# Side-chain replacements in an antibody Fv against an Acidithrix A/B barrel protein

The starting design is an antibody Fv whose heavy and light loops lie across helices and an adjoining loop of a stress responsive A/B barrel domain protein from Acidithrix. Every structure and binding outcome here is predicted, with nothing measured.

Target: MLRHMVIFKFKEDTDPKAIDLLADELSKFYTGYVGFTKAIRGKDLKLRQGNGDLGICVDFESEQEFRAYADDKDHLELIKNYVAPIIESRAAVQIEI

Starting Fv: VH: QVQLQESGPGLVAPSQSLSITCTVSGFSLTDYKVNWVRQPPGKGLEWLGMITHTGITYYNSALKSRLSISKDNSKSQVFLKMNSLHTDDTARYYCARSHFFGMAYWGQGTTLTVSS VL: DIVLTQSPASLSASVGETVTITCRASGNEDVNVAWYQQKQGKSPQLLVYSTDKLADGVPSRFSGSGSGTQYSLKINSLQPEDFGSYYCQHSYRSSATFGGGTKLEIK

Structure prediction before any mutation:
């Protein structure tokens, strides 16, 4: 079982409406996507300094399912339209669980 | 122009196996996912399964033991096989290409009759 | 497995009326629905995907909405070509499911 975790940090001058739109589109994507066992996402709660802005955690049964997700045309379109315009940085890790 | 076209045997006896071919054009099977859906006469739509752009398959859990989906990317063909046919498997069988978890492009369908 | 309950099962309406078809998902989790039109003897055609996005070429009199377990397809100002059957559909984790359908007939 593979766990994919991502932390986004957005540009400082980002319109809050653009972040809300991204959160909504991510929710629709993960509620409709076939090929994962668990998906959790949410805005940072601002409990500590230095935090990112939005976290994503997705579990896959196999590396093959992760690779299919990573190059999925619909997923890439979501990134292009909603993430790329507002992203400052992205950190990611895939771990065995 | 995106097109999908199903072809199959038309009539098959019970307990035999079904093989239906979906031939696609206007897109590459290495870029898009293809679904199989059936519709019994006078009834609703039933999803059978899907093959992804990378060749991973997912099946309707009630039918999984009898279904196999495969593809040949170079021939632009997707294959549906179903074993141990019963008269309840009589239906029109469709292939359809995915778009954001819906199915935007459908074939015309091919009718399968399972009868003695 | 999530079951989709579509209502009404059939509906009669006149040209120019506004109708709403609903789709209710079992369970407690949000789903994401697509809507299809199927005319007699034809293949299904995608109307709405991702709950509220119109497919290419679909007239703006169609709209999708919903959240949680309740989803709707609304057809404003019915036209003669809108009569037929309508299906909702969702995908979740490793499967997809269709609703039972709604037949929309001319009054």
């Amino acid at each position: 079982m593979l766990r994919h975790m991502v932390i986004f940090k957005f540009k400082e001058d980002t319109d809050p409406k653009a972040i809300d739109l991204l959160a909504d589109e991510l929710s629709k994507f993960y509620t409709g996507y076939v090929g994962f066992t668990k998906a959790i996402r949410g805005k940072d709660l601002k409990l500590r300094q230095g935090n990112g802005d939005l976290g994503i955690c997705v579990d896959f049964e196999s590396e093959q399912e992760f690779r299919a997700y990573a190059d999925d045309k619909d997923h890439l379109e979501l990134i292009k339209n909603y993430v790329a315009p507002i992203i400052e940085s992205r950190a990611a890790v895939q771990i065995e669980i | 122009q995106v097109q999908l076209q199903e072809s199959g045997p038309g009539l098959v006896a019970p307990s035999q196996s079904l093989s239906i071919t979906c031939t696609v054009s206007g897109f590459s099977l290495t870029d898009y996912k293809v679904n199989w859906v059936r519709q019994p006469p006078g009834k609703g739509l039933e999803w059978l399964g899907m093959i992804t752009h990378t060749g991973i398959t997912y099946y309707n859990s009630a039918l999984k033991s009898r279904l196999s989906i495969s593809k040949d990317n170079s021939k632009s063909q997707v294959f549906l096989k179903m074993n141990s046919l019963h008269t309840d498997d009589t239906a029109r069988y469709y292939c359809a290409r995915s778009h954001f978890f819906g199915m935007a492009y459908w074939g015309q369908g091919t009718t399968l009759t399972v009868s003695s | 497995d999530i079951v989709l309950t579509q209502s009404p099962a059939s509906l009669s309406a006149s040209v120019g009326e506004t109708v709403t078809i609903t789709c209710r998902a079992s369970g407690n989790e949000d789903v994401n629905v697509a809507w299809y039109q199927q005319k007699q003897g034809k293949s299904p055609q995608l109307l709405v995907y991702s709950t509220d996005k119109l497919a290419d070429g679909v007239p703006s009199r169609f709209s999708g909405s919903g959240s949680g377990t309740q989803y709707s397809l609304k057809i404003n100002s019915l036209q003669p070509e809108d009569f037929g059957s309508y299906y909702c559909q969702h995908s979740y984790r490793s499967s997809a499911t269709f609703g039972g359908g709604t037949k929309l007939e001319i009054k």

Numbering is sequential along each chain. Heavy CDR-H1 and CDR-H2 cover the target between Q64 and K73 and reach its loop at V34 and G35. CDR-H3 meets target F29, G32, Y33, D74 and E77. Light CDR-L1 and CDR-L2 face the target helix carrying E25, K28 and T31, while CDR-L3 bonds to the target backbone at G35 and T37. Each step is compared with the working design, the best so far.

## 1. Heavy F100S and light Y92P

Heavy F100S with light Y92P is computed to be neutral and is not kept. Serine gives up the ring's contact with target E77 but adds a hydrogen bond to target D74, possibly an even trade. Light Y92 only grazes the target here, and proline rests against target V34.

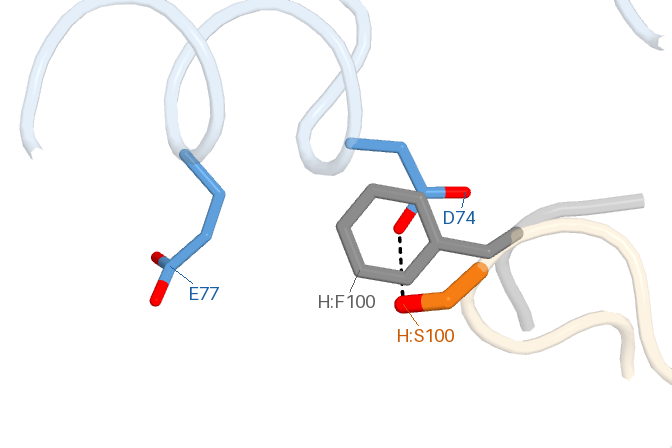
Heavy F100S near target D74 and E77, with the old side chain gray, the new one orange and target residues blue. Dashes in these pictures mark polar contacts in a single prediction; a bond that most other predictions lack is treated as absent in the text.

## 2. Heavy H53Y

Heavy H53Y is computed to be unfavorable. Tyrosine keeps the hydrogen bond to the target A68 backbone and adds bonds to target D72, but loses histidine's bond to target D71. The smaller imidazole ring may suit this acidic patch better.

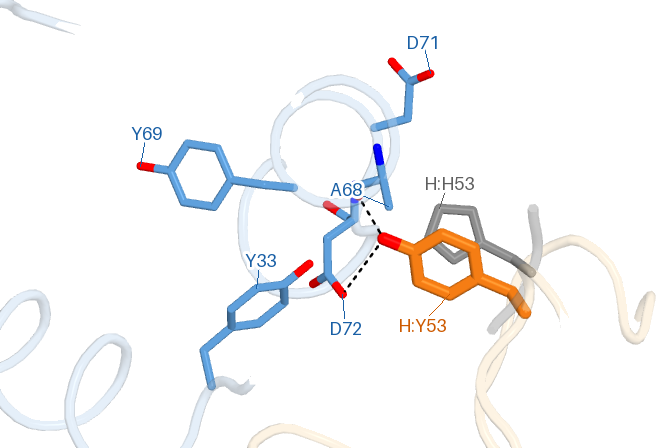
Heavy H53Y with target A68, D71 and D72.

## 3. Light R93K/S94D

Light R93K/S94D is computed to be favorable and becomes the working design. Light K93 loses arginine's bond to target T37, but pairs backbone to backbone with target Y33 as well as G35 and lies against F36. Light 94 remains peripheral. Closer pairing of the loops may explain the gain, though neither replacement is tested alone.

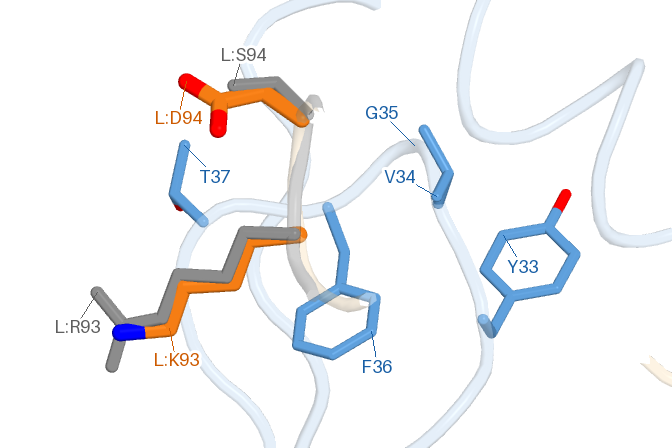
Light R93K/S94D beside target Y33 through T37.

## 4. Light N32M

For light N32M, the computed effect is strongly unfavorable. Methionine still touches target K28 and T31 and adds G32, but the hydrogen bond to the K28 backbone disappears. A longer, nonpolar side chain seems a poor match for this helix surface.

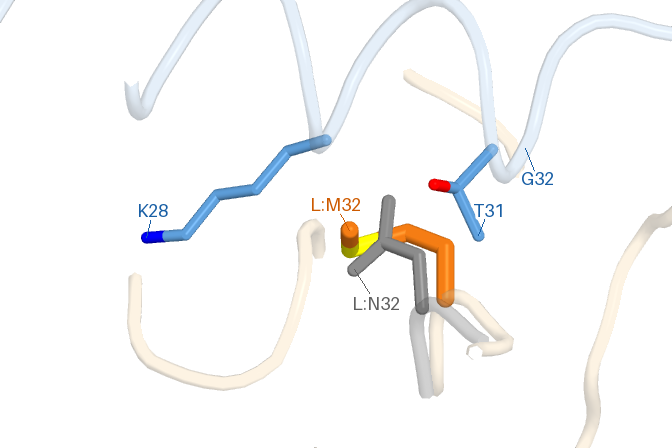
Light N32M with target K28, T31 and G32.

## 5. Heavy I56V and light Y92W

Together, heavy I56V and light Y92W are computed to be strongly unfavorable. Valine preserves the contacts with target Q64 and E65. Light Y92 now nestles against target Y30, T31 and F36, whereas tryptophan only skims the surface, and light K53 moves near the like-charged target K28. Lost tyrosine packing is the likelier cause.

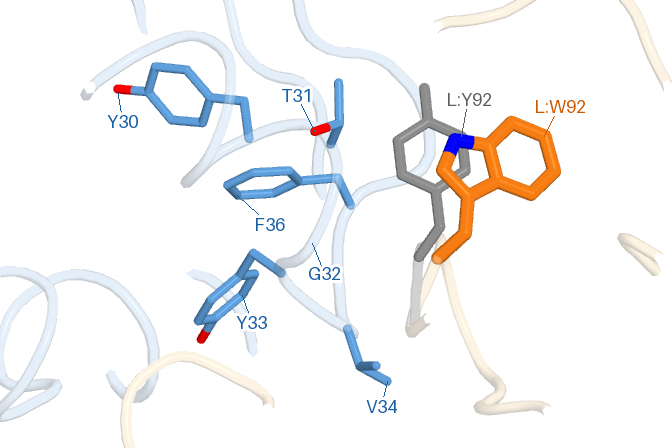
Light Y92W with target Y30, T31 and F36.

## 6. Heavy T54L and light K93Q

Heavy T54L with light K93Q makes little computed difference and is set aside. Leucine extends from target A68 to R67, while heavy H53 loses its packing against target D72. Glutamine retains the backbone pairing and adds bonds to target F36 and T37, suggesting that light 93 need not be charged.

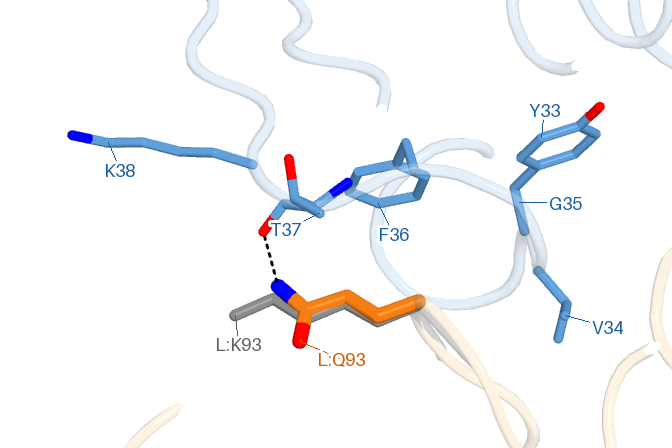
Light K93Q beside target Y33 through K38.

## 7. Light N32S/S91G

The pair light N32S/S91G is computed to be favorable and is carried forward. Serine keeps contact with target K28 and T31, trading the K28 hydrogen bond for a backbone bond to T31. Light 91 stays marginal, heavy K33 gains a bond to target Y33, and light K53 approaches target K28. The two smaller residues may let the loops settle closer.

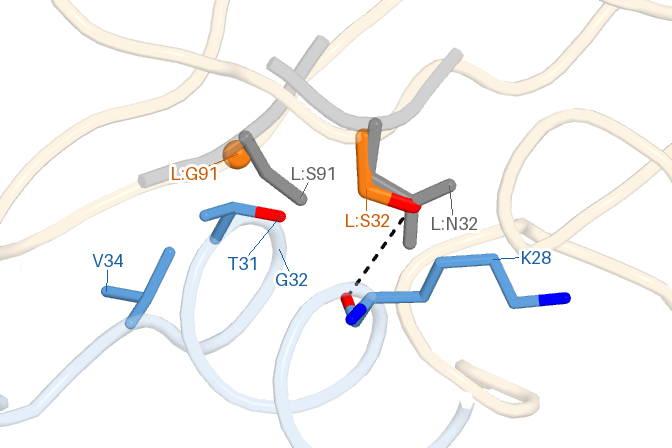
Light N32S/S91G with target K28, T31, G32 and V34.

## 8. Light K93V

Light K93V is computed to be unfavorable. Backbone pairing with target Y33 and G35 survives, but both the bond and the packing to F36 vanish. Heavy K33 also loses its bond to target Y33, and heavy F101 leaves target F29. Short, branched valine may support this loop less well than lysine or glutamine.

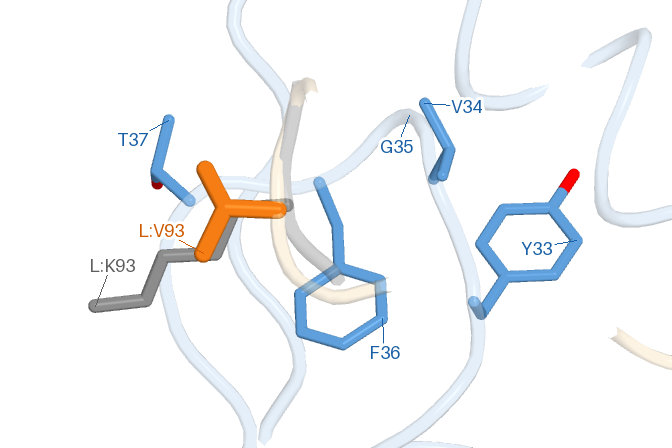
Light K93V beside target Y33, G35 and F36.

## 9. Light S50V/Y92L

The computed result for light S50V/Y92L is unfavorable. Valine makes fuller contact with target K28, but leucine fails to reproduce tyrosine's packing against target Y30, T31 and F36. Heavy K33 and light K93 lose their bonds to target Y33, and heavy F101 leaves target F29. As in step 5, tyrosine seems to fit best, although a second replacement clouds the comparison.

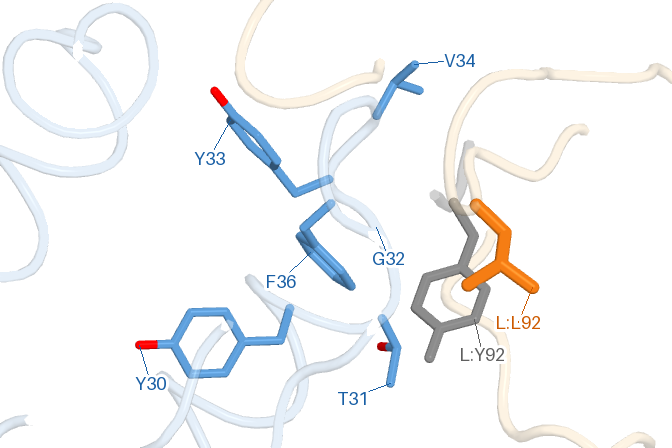
Light Y92L with target Y30, T31 and F36.

## 10. Heavy K33I

Heavy K33I is computed to be strongly unfavorable, and no reliable binding geometry emerges. Lysine forms a salt bridge with target D72 and a hydrogen bond to target Y33. Isoleucine can supply neither, which suggests that this charge anchors the heavy chain.

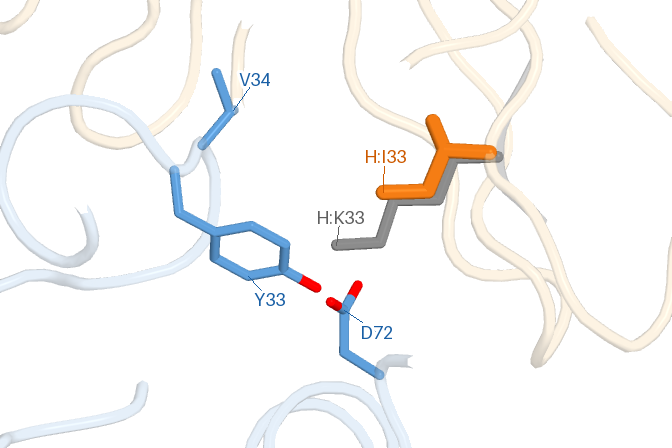
Heavy K33I with target Y33, V34 and D72.

## 11. Heavy H53K

Heavy H53K is also computed to be strongly unfavorable, leaving the Fv's placement uncertain. Histidine lies against target A68 and D72 and bonds to D71 and the A68 backbone. Lysine might seem suited to the aspartates, but with step 2, this points to a need for histidine's particular shape.

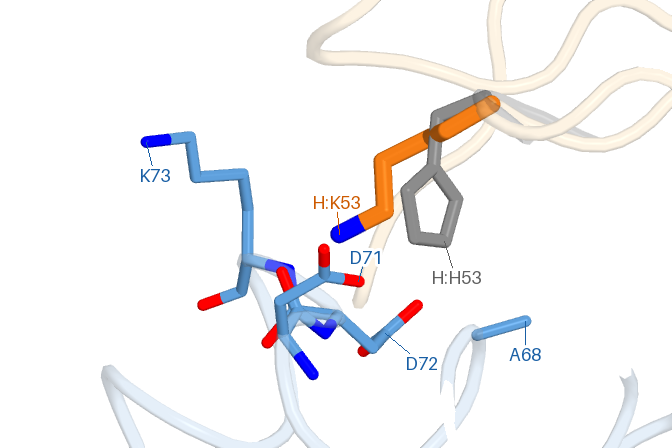
Heavy H53K, overlaid on the working design's pose, with target A68, D71, D72 and K73.

## 12. Light V31H/S50W

Light V31H/S50W proves unfavorable in the computation. Histidine, like valine, only brushes target T31. Tryptophan spreads over target E25, K28, F29 and L78, and light S32 gains a bond to target T31. However, heavy F101 loses target F29 and light Y92 loses target Y30, so the large ring may displace existing contacts.

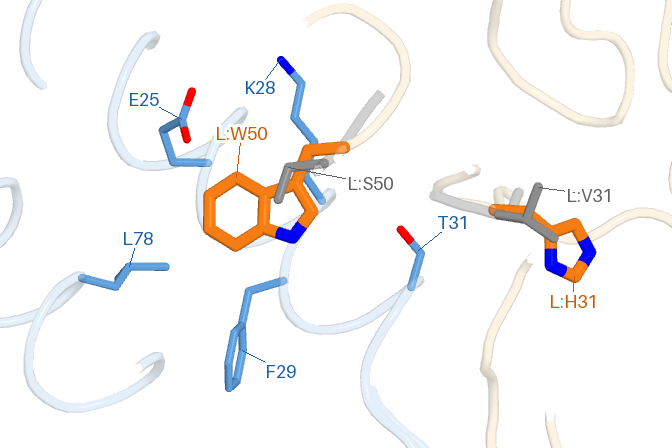
Light V31H/S50W with target E25, K28, F29, T31 and L78.

## 13. Heavy F101N

Heavy F101N is computed to be favorable and joins the working design. Phenylalanine touches target F29, G32 and Y33, while asparagine touches only G32. The contacts alone do not explain the gain. A smaller residue may relieve crowding, and neighboring heavy F100 reaches target F29 in the new model.

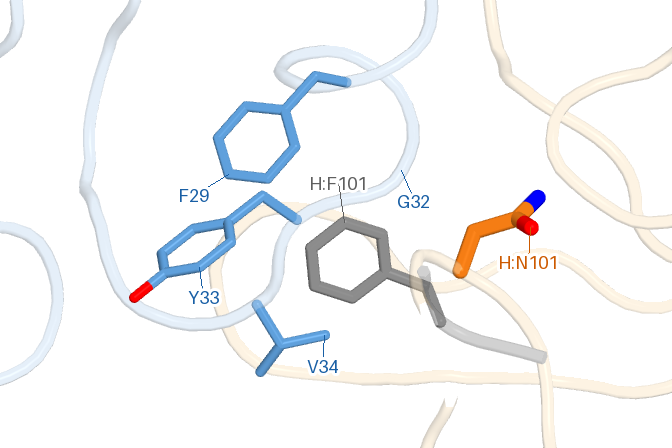
Heavy F101N with target F29, G32 and Y33.

## 14. Heavy N101Y and light D94T

Combining heavy N101Y with light D94T is computed to be strongly unfavorable. Tyrosine contacts target F29 in place of G32, while threonine only grazes target V34 and F36. This agrees with a preference for less bulk at heavy 101, but the lost aspartate may also contribute.

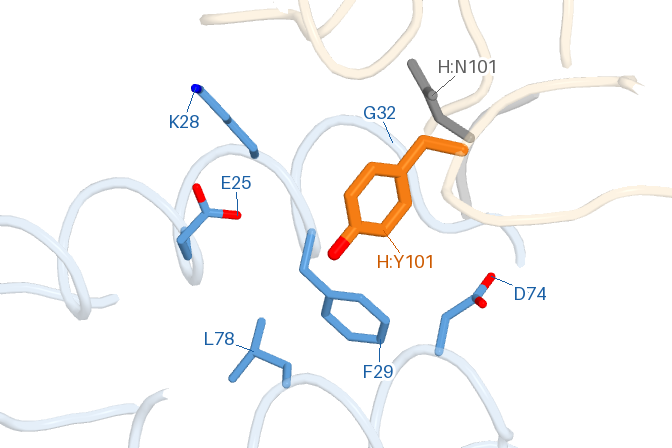
Heavy N101Y with target F29 and G32.

## 15. Heavy D31N and light G91E

Heavy D31N with light G91E is computed to be neutral, so the working design stands. Asparagine keeps the contact with target K73, suggesting little need for a charge there. Glutamate exchanges a backbone bond that glycine now makes with target Y33 for packing against G32 and V34.

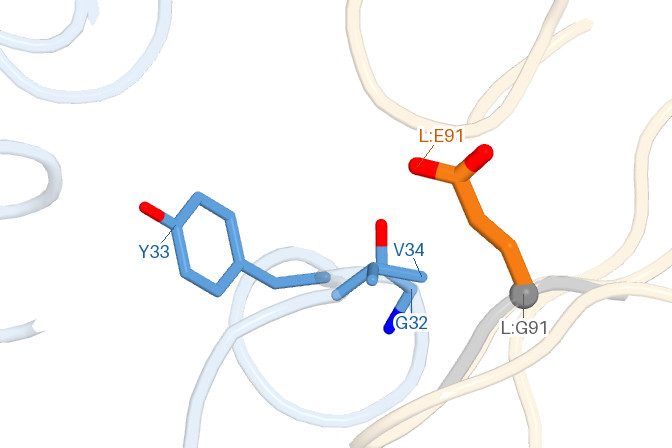
Light G91E with target G32, Y33 and V34.

## 16. Heavy T54H/Y58D

Heavy T54H/Y58D is computed to be strongly unfavorable. Histidine adds bonds to target Q64 and D71, among several new contacts. Aspartate keeps target V34 but loses tyrosine's contact with G35 and hydrogen bond to E65, a glutamate it may repel. Light S32 loses its backbone bond to target T31, and light Y92 leaves target Y30 and F36, suggesting a wider shift.

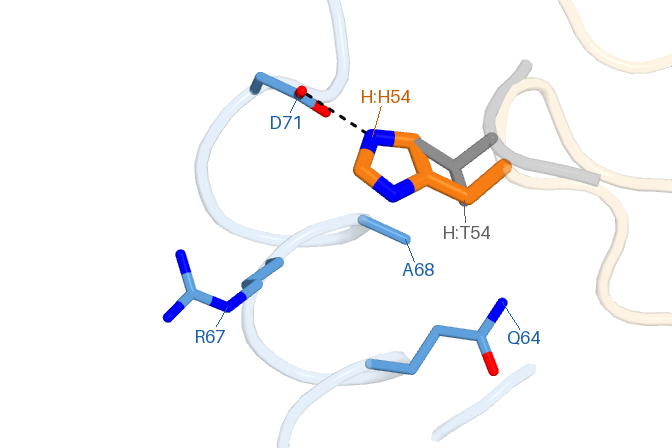
Heavy T54H with target Q64, R67, A68 and D71.

## 17. Heavy M50R/Y58N

With heavy M50R/Y58N, the computed effect is again strongly unfavorable. Arginine keeps methionine's contact with target V34, though it brings charge to a nonpolar side chain. Asparagine reaches neither target G35 nor E65. Heavy H53 loses its bond to target D71, and light-chain contacts with target Y30 and T31 thin out. Steps 16 and 17 both implicate heavy Y58 without isolating it.

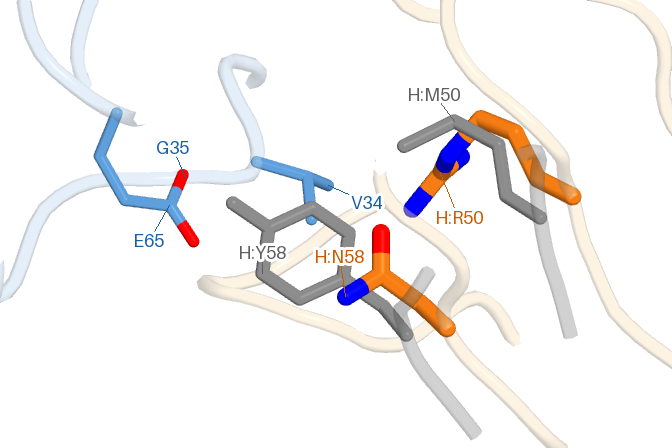
Heavy M50R/Y58N with target V34, G35 and E65.

## 18. Light S32W

Light S32W is computed to be strongly unfavorable. In the working design, serine now bonds to the backbones of target K28 and T31, and tryptophan replaces these with a bond to T31. Light Y92 loses target Y30 and F36, and light K93 loses its bond to F36. As with methionine, bulk here appears costly.

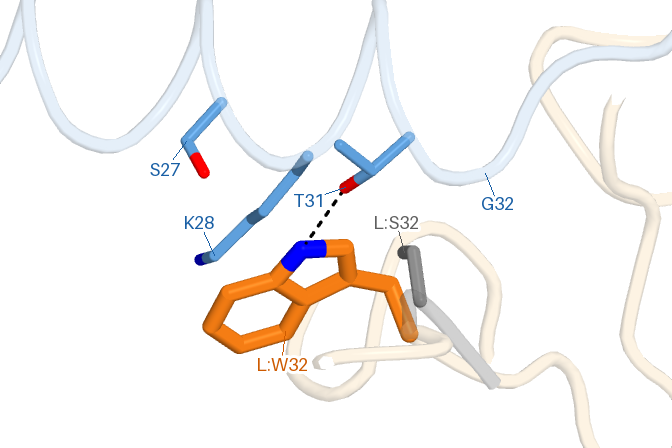
Light S32W with target K28, T31 and G32.

## What the target favors

The best design is that of step 13, carrying heavy F101N and light N32S/S91G/R93K/S94D. It is computed to be far more favorable than the start, with a confidently predicted interface.

Final Fv: VH: QVQLQESGPGLVAPSQSLSITCTVSGFSLTDYKVNWVRQPPGKGLEWLGMITHTGITYYNSALKSRLSISKDNSKSQVFLKMNSLHTDDTARYYCARSHFNGMAYWGQGTTLTVSS VL: DIVLTQSPASLSASVGETVTITCRASGNEDVSVAWYQQKQGKSPQLLVYSTDKLADGVPSRFSGSGSGTQYSLKINSLQPEDFGSYYCQHGYKDSATFGGGTKLEIK

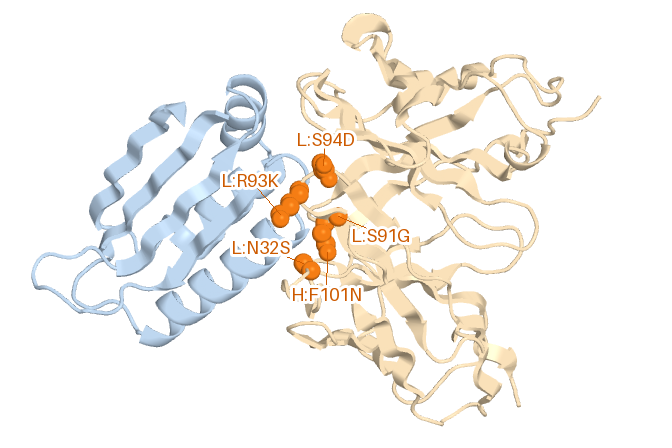
The final complex, with the target pale blue, the binder pale orange and side chains that differ from the start as orange spheres.

On the heavy chain, the predictions favor K33 to pair with target D72 and H53 to fit against target A68, D71 and D72. Less directly, they favor heavy Y58 spanning target V34, G35 and E65. Heavy 101 does best with a modest polar side chain beside target G32.

On the light chain, they favor a small polar residue at 32 and, once CDR-L3 is seated, tyrosine at 92 against target Y30, T31 and F36. Light 93 suits lysine or glutamine, with its backbone paired to the target's Y33–F36 loop. Light D52 and K53 form salt bridges with target K28 and E25, but neither is tested.

The predictions argue against bulk at light 32, valine at light 93, aromatic rings at heavy 101, and giving up heavy K33 or H53. Large side chains that add local contacts, as at light 50, bring no computed benefit when the surrounding interface loosens.